# Antibody Fv mutants against a DUF4387 domain-containing protein

The target was a DUF4387 domain-containing protein from Alphaproteobacteria.

Target sequence: MGRLGDAVRAVRSKNAGPFMVTVDIFCDTDAAFQWVNAAVSTAAVARLYRVDPERVGRYELPEIRAVKFSFPRPVPQGSRGDRDMHGAQWAVLLAEAEFEEPGQ

Starting Fv, numbered sequentially along each chain: VH: QVQLQQSGAELAKPGASVNLSCKASGYTFTDDLIHWVKQRPGQGLEWIGYIFPLIGRTSYNQQFKDKATLTADKSSSTAYMQLSRLTYEDSSVYYCARDYSDTDTYGIGLDVWGTGTTVTVSS VL: DVLMTQIPLSLPVSLGDQASISCRSSQNLLTSYGYTKLEWYLQKPGQSPKLLIYKVSNRASGVPDRFSGSGSGTDFTLKISRVEAEDLGVYYCFQRYQLPLTFGSGTKLEIK

Here is the predicted structure of the unmutated complex.
């Protein structure tokens, strides 16, 4: 298990309109990209953000060694979900999440 | 307008340390990497490393691993490079540059560069 | 490390000439996923480098169409169809295929 942010070049998030979020993972190497594709599943992302996995879009962008996820903003749970997820803070959650360590 | 403002020239003695700054404006500092690049007088460009300011993750060229330390202060939108145990070979211009990547445009590159900081190591 | 070799090191031209600068990598930069992060930068005298071309052949914003990039694998070329005075300086290729990231040795474009 290793922290995603330690294995990849960057993680970036942005709002895609008022009801959707995108989170992008950018890799420096083919090995990191292959590992992200294997370790960072749609199901794991859905669990992390507490959204329905059937509503999570996954797009692999090998031309730039990136993986993009899109999903609806989590339903507000009072103030917690909305206040914990501002702009770049979606990226922090993914960057700090642990996955199986990449193959060397 | 995206800008990287670098700190002023440094004059230092051998064995000392200097701290160079690169203040970002015009974009969200935590979205993009900051790279550092060395250019010796009359010579080409050498990649030192980068920092991802969101979480402080760094990647270094092995040649600079024991020379350079990269940090970032999110509250001031400023990246820093400390050069330690200076020698005459460290006399150079040092640039910071933003690494802009975007999935919609399939990546751009080092699209904004600072003006450079000259470091002179002299007895 | 990926070594980036530029040829020529110095390219004297007359204004209006076509110029061609070569960059060769020591490793194939085309991945199994069909991408190449190969960039070209121009550094004019006394200035910071400026991005000209990204992803082999895409011009950065504000770069005139007389600049074109091409190539694949290990061999890359930057062409200037009609050299103008503002094009003088040192051109660097740059690979972001693998760490450490590396610049080419540089090609100085100068007046004959």
């Amino acid at each position: 298990m290793g922290r995603l942010g330690d294995a990849v070049r960057a993680v970036r998030s942005k709002n895609a309109g008022p009801f959707m979020v995108t989170v992008d993972i950018f890799c420096d190497t083919d090995a990191a990209f292959q590992w992200v594709n294997a370790a960072v599943s749609t199901a794991a992302v859905a669990r992390l953000y507490r959204v329905d996995p059937e509503r999570v879009g996954r797009y692999e962008l090998p031309e730039i060694r990136a993986v993009k996820f899109s999903f609806p903003r989590p339903v507000p749970q009072g103030s917690r979900g909305d206040r914990d997820m501002h702009g770049a803070q979606w990226a922090v959650l993914l960057a700090e999440a642990e996955f199986e360590e990449p193959g060397q | 307008q995206v800008q990287l403002q670098q700190s002023g020239a440094e004059l230092a003695k051998p064995g000392a340390s200097v701290n160079l700054s690169c203040k970002a404006s015009g974009y969200t500092f935590t979205d993009d990497l900051i790279h550092w690049v060395k250019q010796r007088p009359g010579q080409g460009l050498e990649w030192i490393g980068y920092i991802f300011p969101l979480i402080g993750r760094t990647s270094y060229n092995q040649q600079f691993k024991d020379k350079a330390t990269l940090t970032a202060d999110k509250s001031s939108s400023t990246a820093y490079m400390q050069l330690s145990r200076l020698t005459y070979e460290d006399s150079s211009v040092y640039y910071c540059a933003r690494d802009y990547s975007d999935t919609d445009t399939y990546g751009i590159g080092l699209d904004v560069w600072g003006t450079g900081t000259t470091v002179t190591v002299s007895s | 490390d990926v070594l980036m070799t530029q040829i020529p090191l110095s390219l004297p031209v007359s204004l209006g000439d076509q110029a061609s600068i070569s960059c060769r990598s020591s490793q194939n930069l085309l991945t199994s996923y069909g991408y190449t992060k190969l960039e070209w930068y121009l550094q004019k005298p006394g200035q910071s480098p400026k991005l000209l071309i990204y992803k082999v052949s895409n011009r950065a914003s504000g770069v005139p169409d007389r600049f074109s990039g091409s190539g694949s694998g290990t061999d890359f070329t930057l062409k200037i169809s009609r050299v103008e005075a503002e094009d003088l300086g040192v051109y660097y290729c740059f690979q972001r295929y693998q760490l450490p990231l590396t610049f080419g040795s540089g090609t100085k474009l100068e007046i004959k």

Every structure and binding outcome here was computed, and nothing was measured.

## Loops facing the target's basic residues

Once heavy D32K was made, the predicted interaction with the target was severely undermined. Heavy D32, in CDR-H1, had formed a salt bridge with target R12, and the mutant could not be placed reliably on the target. Reversing the charge probably turned an attraction into a repulsion. The aspartate was kept.

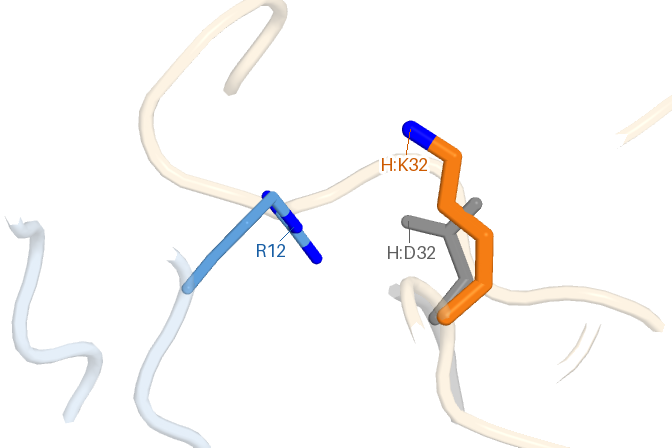
Heavy D32K laid onto the earlier design's pose near target R12, with the old side chain in gray, the new one in orange and the target in blue. Throughout, dashed lines are the polar contacts of just the one model drawn; the text follows the consensus of the predictions, so the two can differ.

Introduced into CDR-H3, heavy D104Y gave a predicted affinity far below that of the starting design. The aspartate had paired with target K14, whereas the tyrosine mutant had no dependable binding mode. Either the loss of charge or the bulk of the ring could have been responsible.

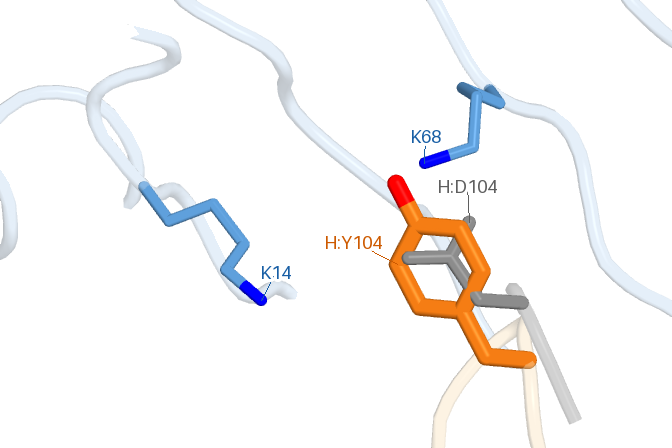
Heavy D104Y with target K14 and K68.

Light Y97R left the Fv a weaker predicted binder. In CDR-L3, light Y97 had hydrogen-bonded to target R65 through its backbone. The mutant lost that bond and put a positive side chain close to R65, so repulsion between the arginines was the likely cost. Even where a contact runs through the backbone, the side chain has to suit its surroundings.

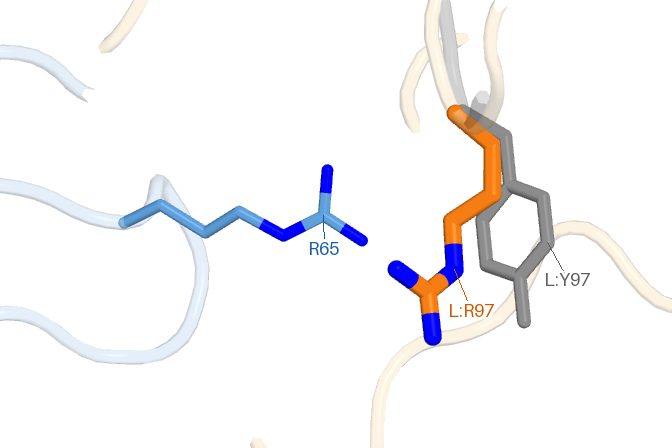
Light Y97R with target R65, the old binder laid onto the new pose.

With heavy D102Q in place, the modelled interaction was greatly weakened. Heavy D102 had been another CDR-H3 salt-bridge partner of target K14, and no trustworthy complex emerged for the mutant. Glutamine can hydrogen-bond but is neutral and longer, which suggested that polarity alone was not enough in this loop. The starting design remained the best design so far.

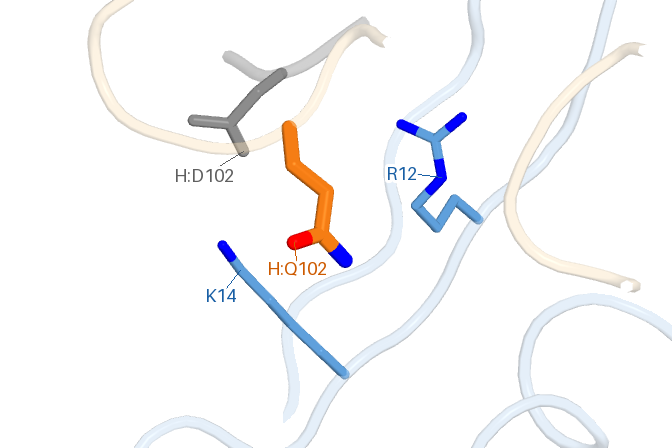
Heavy D102Q laid onto the earlier design's pose, with target R12 and K14.

## CDR-H2 and the surface around target V8 and D28

Heavy R57K improved the predicted affinity and was carried forward. The arginine had hydrogen-bonded to the backbone of target G5, D6 and V8 and rested against D6. The lysine kept only the bond to V8, while nearby heavy I55 gained a contact with target R3. Lysine is still a long, positive hydrogen-bond donor, and its smaller tip may have let the loop settle more comfortably, although the contacts did not clearly explain the gain.

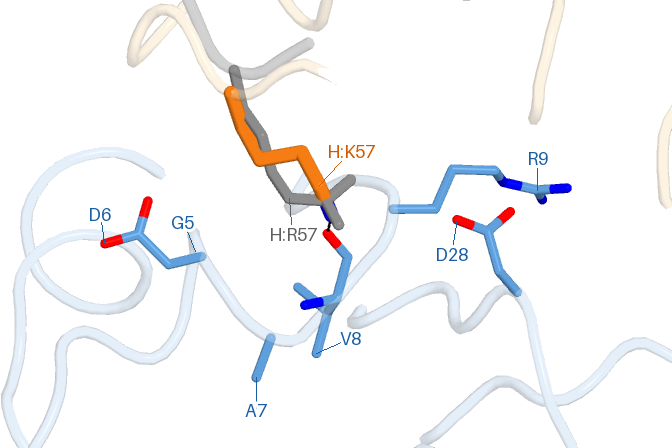
Heavy R57K with target G5 through R9 and D28.

Heavy Y50F made the Fv a much weaker predicted binder than the best design so far. Heavy Y50 had lain against target R9 and D28 and hydrogen-bonded to D28. With phenylalanine, the position of the Fv on the target became uncertain. Because this mutation removes only the hydroxyl, the result pointed to the polar link with D28 as an important anchor.

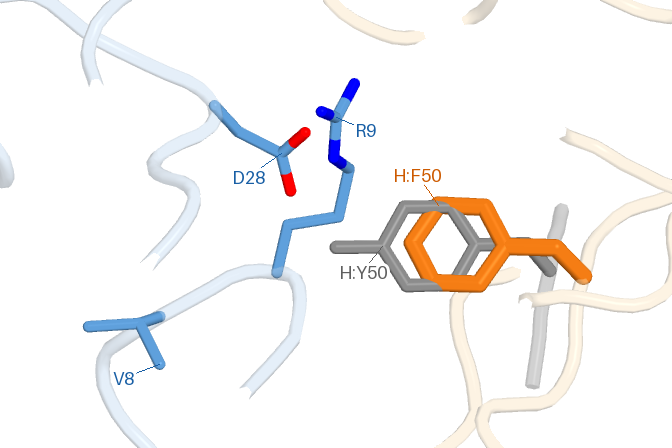
Heavy Y50F with target V8, R9 and D28.

Once heavy K57S was made, the computed interaction fell away sharply. The lysine had reached the backbone of target V8, and the serine mutant yielded no reliable complex. Serine can also donate a hydrogen bond, but it is short and uncharged. Since both arginine and lysine had supported binding in the models, the position appeared to need reach, positive charge or both.

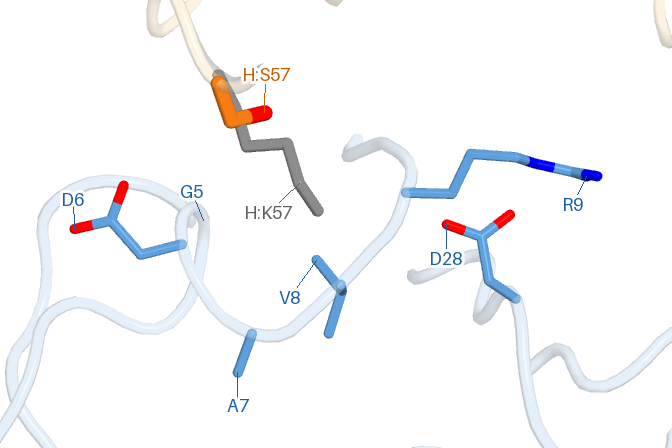
Heavy K57S laid onto the earlier design's pose, with target G5 through R9 and D28.

Introduced into the Fv, heavy Y50R compromised the predicted affinity. The arginine replaced the tyrosine's hydrogen bond to target D28 with a salt bridge, but it also lay against the like-charged target R9. Heavy K57 gained a bond to the backbone of target D6, while heavy I55 lost touch with target R3 and light L99 with target D28. The penalty was smaller than for phenylalanine, consistent with D28 needing a polar partner and R9 disfavoring a positive one. Tyrosine met both conditions and was kept.

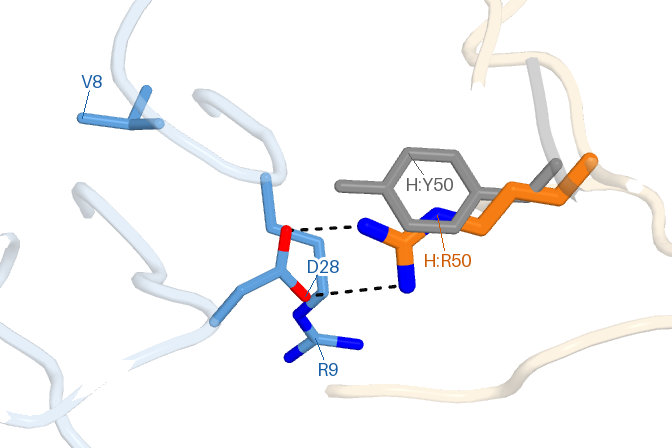
Heavy Y50R with target V8, R9 and D28.

## Hydrophobic side chains in and around the interface

Light Y33W left the Fv about as good a predicted binder as before. In the best design so far, this CDR-L1 tyrosine sat against target P62, and tryptophan did the same, while light Y97 picked up packing with target R65. Either aromatic ring seemed able to cover the proline, and the mutation was not retained.

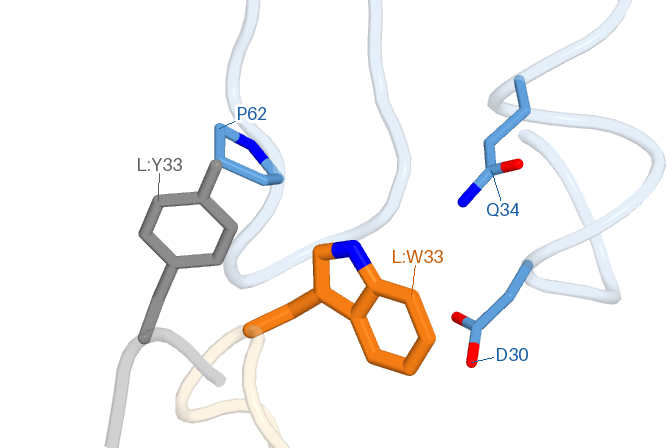
Light Y33W with target D30, Q34 and P62, the old binder laid onto the new pose.

With heavy L33I in CDR-H1, the modelled interaction was strengthened. Leucine and isoleucine both leaned on target R9, so the direct partner did not change. Elsewhere, heavy D102 no longer sat close to the like-charged target D24. Relief of that repulsion may have helped, as may a better fit of the β-branched side chain. Heavy L33I joined heavy R57K in the best design so far.

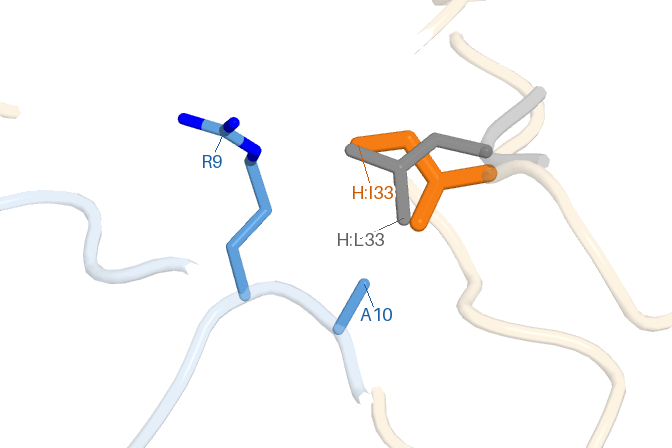
Heavy L33I with target R9 and A10.

Heavy I55L, in CDR-H2, lowered the predicted affinity. Isoleucine had touched both target G5 and A95, which lie in separate helices, whereas leucine touched only A95. The side chains are equal in size, so the position of the branch probably decided whether both surfaces could be reached. Isoleucine stayed.

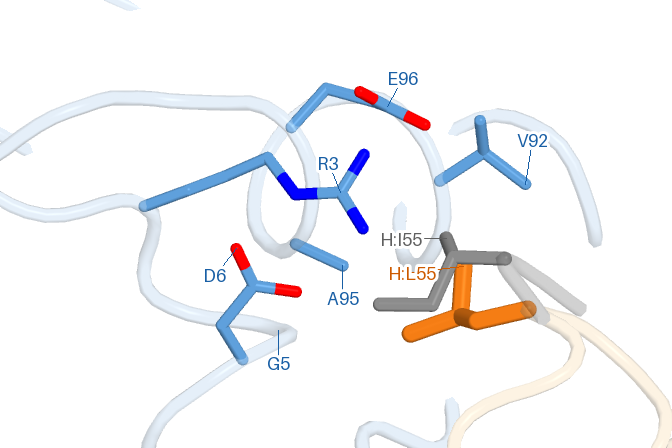
Heavy I55L with target R3, G5, D6, V92, A95 and E96.

Heavy L110M left the Fv a stronger predicted binder. Neither side chain at this CDR-H3 position made a lasting contact with the target, so the effect was presumably indirect, perhaps through the way the loops sat against one another. Heavy Y106 gained packing with target L61, and light K37 gained a hydrogen bond to the backbone of target E63 and a contact with R65. These gains apparently outweighed the loss of the salt bridge from heavy D102 to target K14 and of the contact between light Y35 and target I64. The mutation was carried forward alongside heavy L33I and R57K.

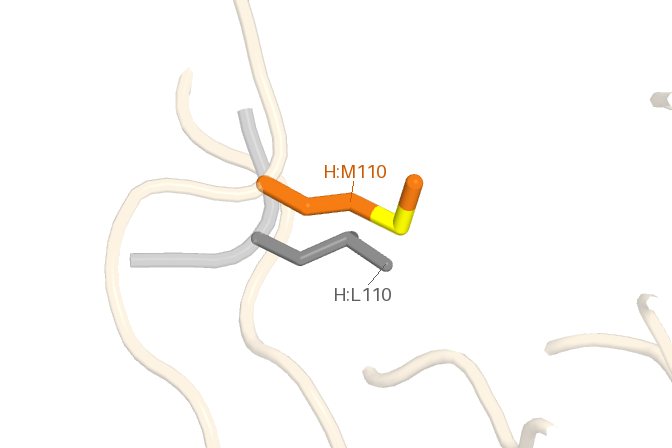
Heavy L110M, with no target residue close enough to be drawn.

## CDR-L1 and the target strand from R9 to K14

Once light Y35D was made, the predicted interaction stayed about level with the best design so far. The tyrosine had covered target P62 and E63. Aspartate touched only E63, and light S32 lost a hydrogen bond to target D30. Even an acid next to E63 carried no clear penalty, suggesting a tolerant position, but the mutation was not adopted.

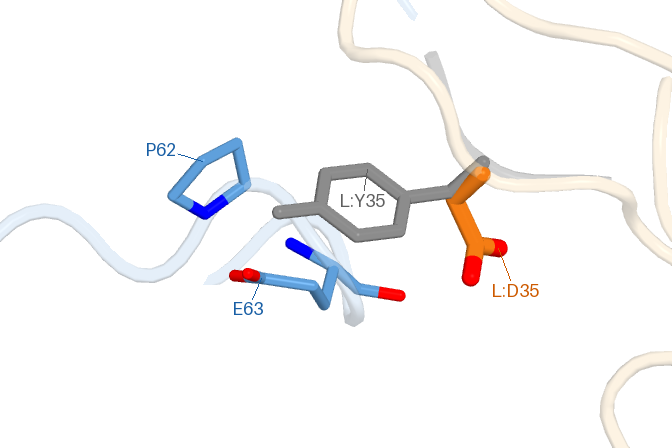
Light Y35D with target P62 and E63.

Introduced into the same loop, light S32T roughly conserved the predicted affinity. Serine had hydrogen-bonded to target D30 through both its backbone and its side chain, and threonine kept only the backbone bond. As in the previous mutant, the side-chain bond seemed to contribute little. Serine was retained.

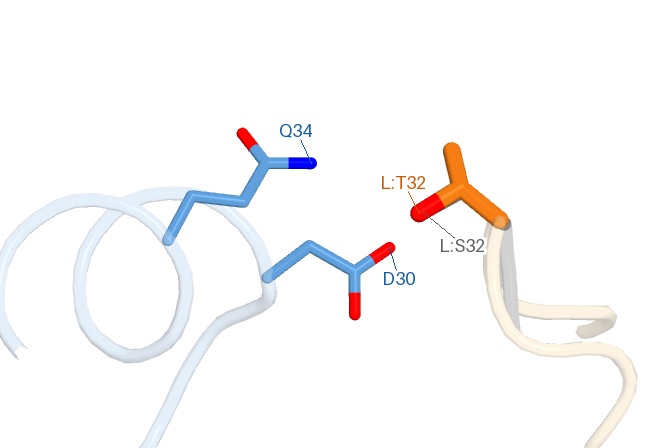
Light S32T with target D30 and Q34.

Heavy D31Y left the Fv a comparable predicted binder. In CDR-H1, the aspartate had rested on target R12 and bonded to it through the backbone. Tyrosine lost that bond but lay against both R12 and K14, which may have been an even trade. Unlike its neighbor heavy D32, heavy D31 had formed no salt bridge, a possible reason why its charge was dispensable. The mutation was not carried forward.

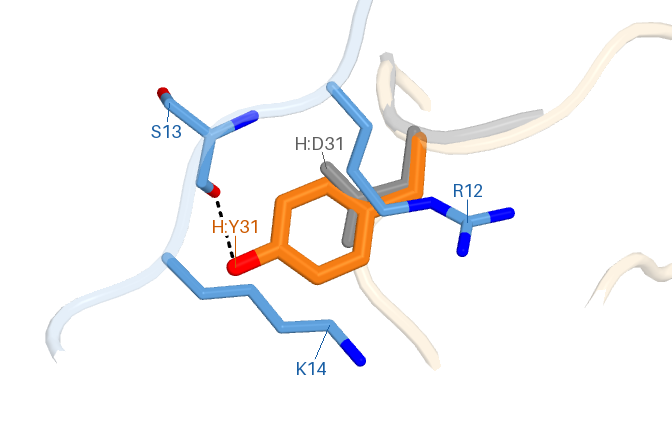
Heavy D31Y with target R12, S13 and K14.

With light Y35N in place, the modelled interaction was essentially preserved. Asparagine kept the contact with target E63 and replaced the ring's packing against P62 with a hydrogen bond to that residue's backbone. Together with the aspartate mutant, this suggested that the position did not require an aromatic ring. With no clear gain, tyrosine stayed.

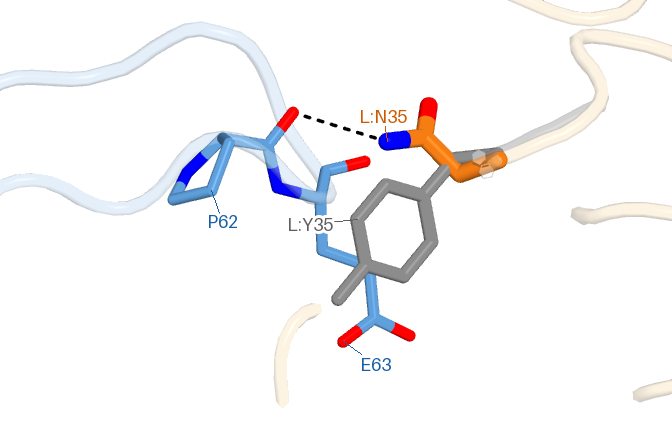
Light Y35N with target P62 and E63.

Heavy F52V gave a greatly reduced predicted affinity. The CDR-H2 phenylalanine had lain across target A10 and V11, while valine only grazed R9. Heavy D31 also lost its backbone bond to target R12, and a salt bridge gained between heavy D99 and target R9 did not compensate. Valine is hydrophobic too, but was probably too short to cover the strand. The mutation was discarded.

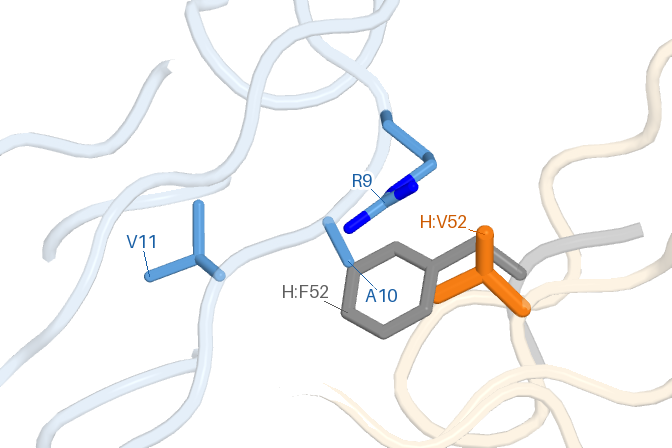
Heavy F52V with target R9, A10 and V11.

## The whole interface

The best design overall carried heavy L33I, R57K and L110M. It was predicted to bind far better than the starting Fv, and its interface was modelled with confidence.

Final Fv: VH: QVQLQQSGAELAKPGASVNLSCKASGYTFTDDIIHWVKQRPGQGLEWIGYIFPLIGKTSYNQQFKDKATLTADKSSSTAYMQLSRLTYEDSSVYYCARDYSDTDTYGIGMDVWGTGTTVTVSS VL: DVLMTQIPLSLPVSLGDQASISCRSSQNLLTSYGYTKLEWYLQKPGQSPKLLIYKVSNRASGVPDRFSGSGSGTDFTLKISRVEAEDLGVYYCFQRYQLPLTFGSGTKLEIK

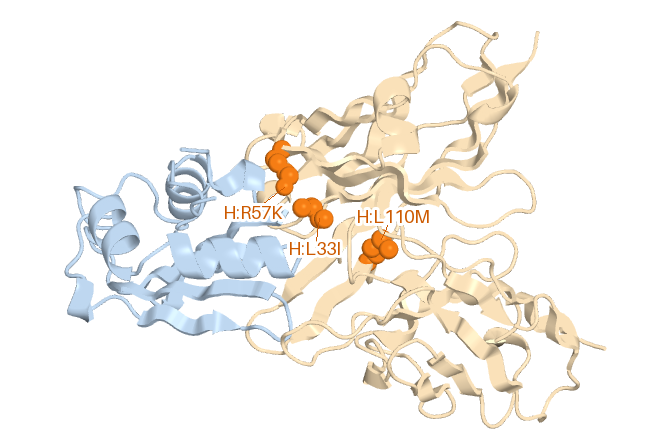
The final complex, with the target in pale blue, the Fv in pale orange and the side chains that differ from the start as orange spheres.

The predictions favored a closely fitted CDR-H2. This meant tyrosine at heavy 50 to bond with target D28, a large ring at heavy 52 over target A10 and V11, isoleucine at heavy 55 between target G5 and A95, and a long positive donor at heavy 57, preferably lysine, for the backbone of target V8. They also preferred isoleucine at heavy 33 against target R9 and methionine at heavy 110, away from direct contact.

Aspartate was favored at heavy 32, opposite target R12. It was also the safer choice at heavy 102 and 104, although those positions were tested only in the starting design and neither kept its salt bridge to target K14 in the final one. Heavy 31 and light 32, 33 and 35 accepted the substitutions tried without clear gain or loss.

The changes to avoid, according to the predictions, were adding positive charge beside target R9, R12 or R65, removing the hydroxyl at heavy 50, and shortening the side chains at heavy 52 or 57.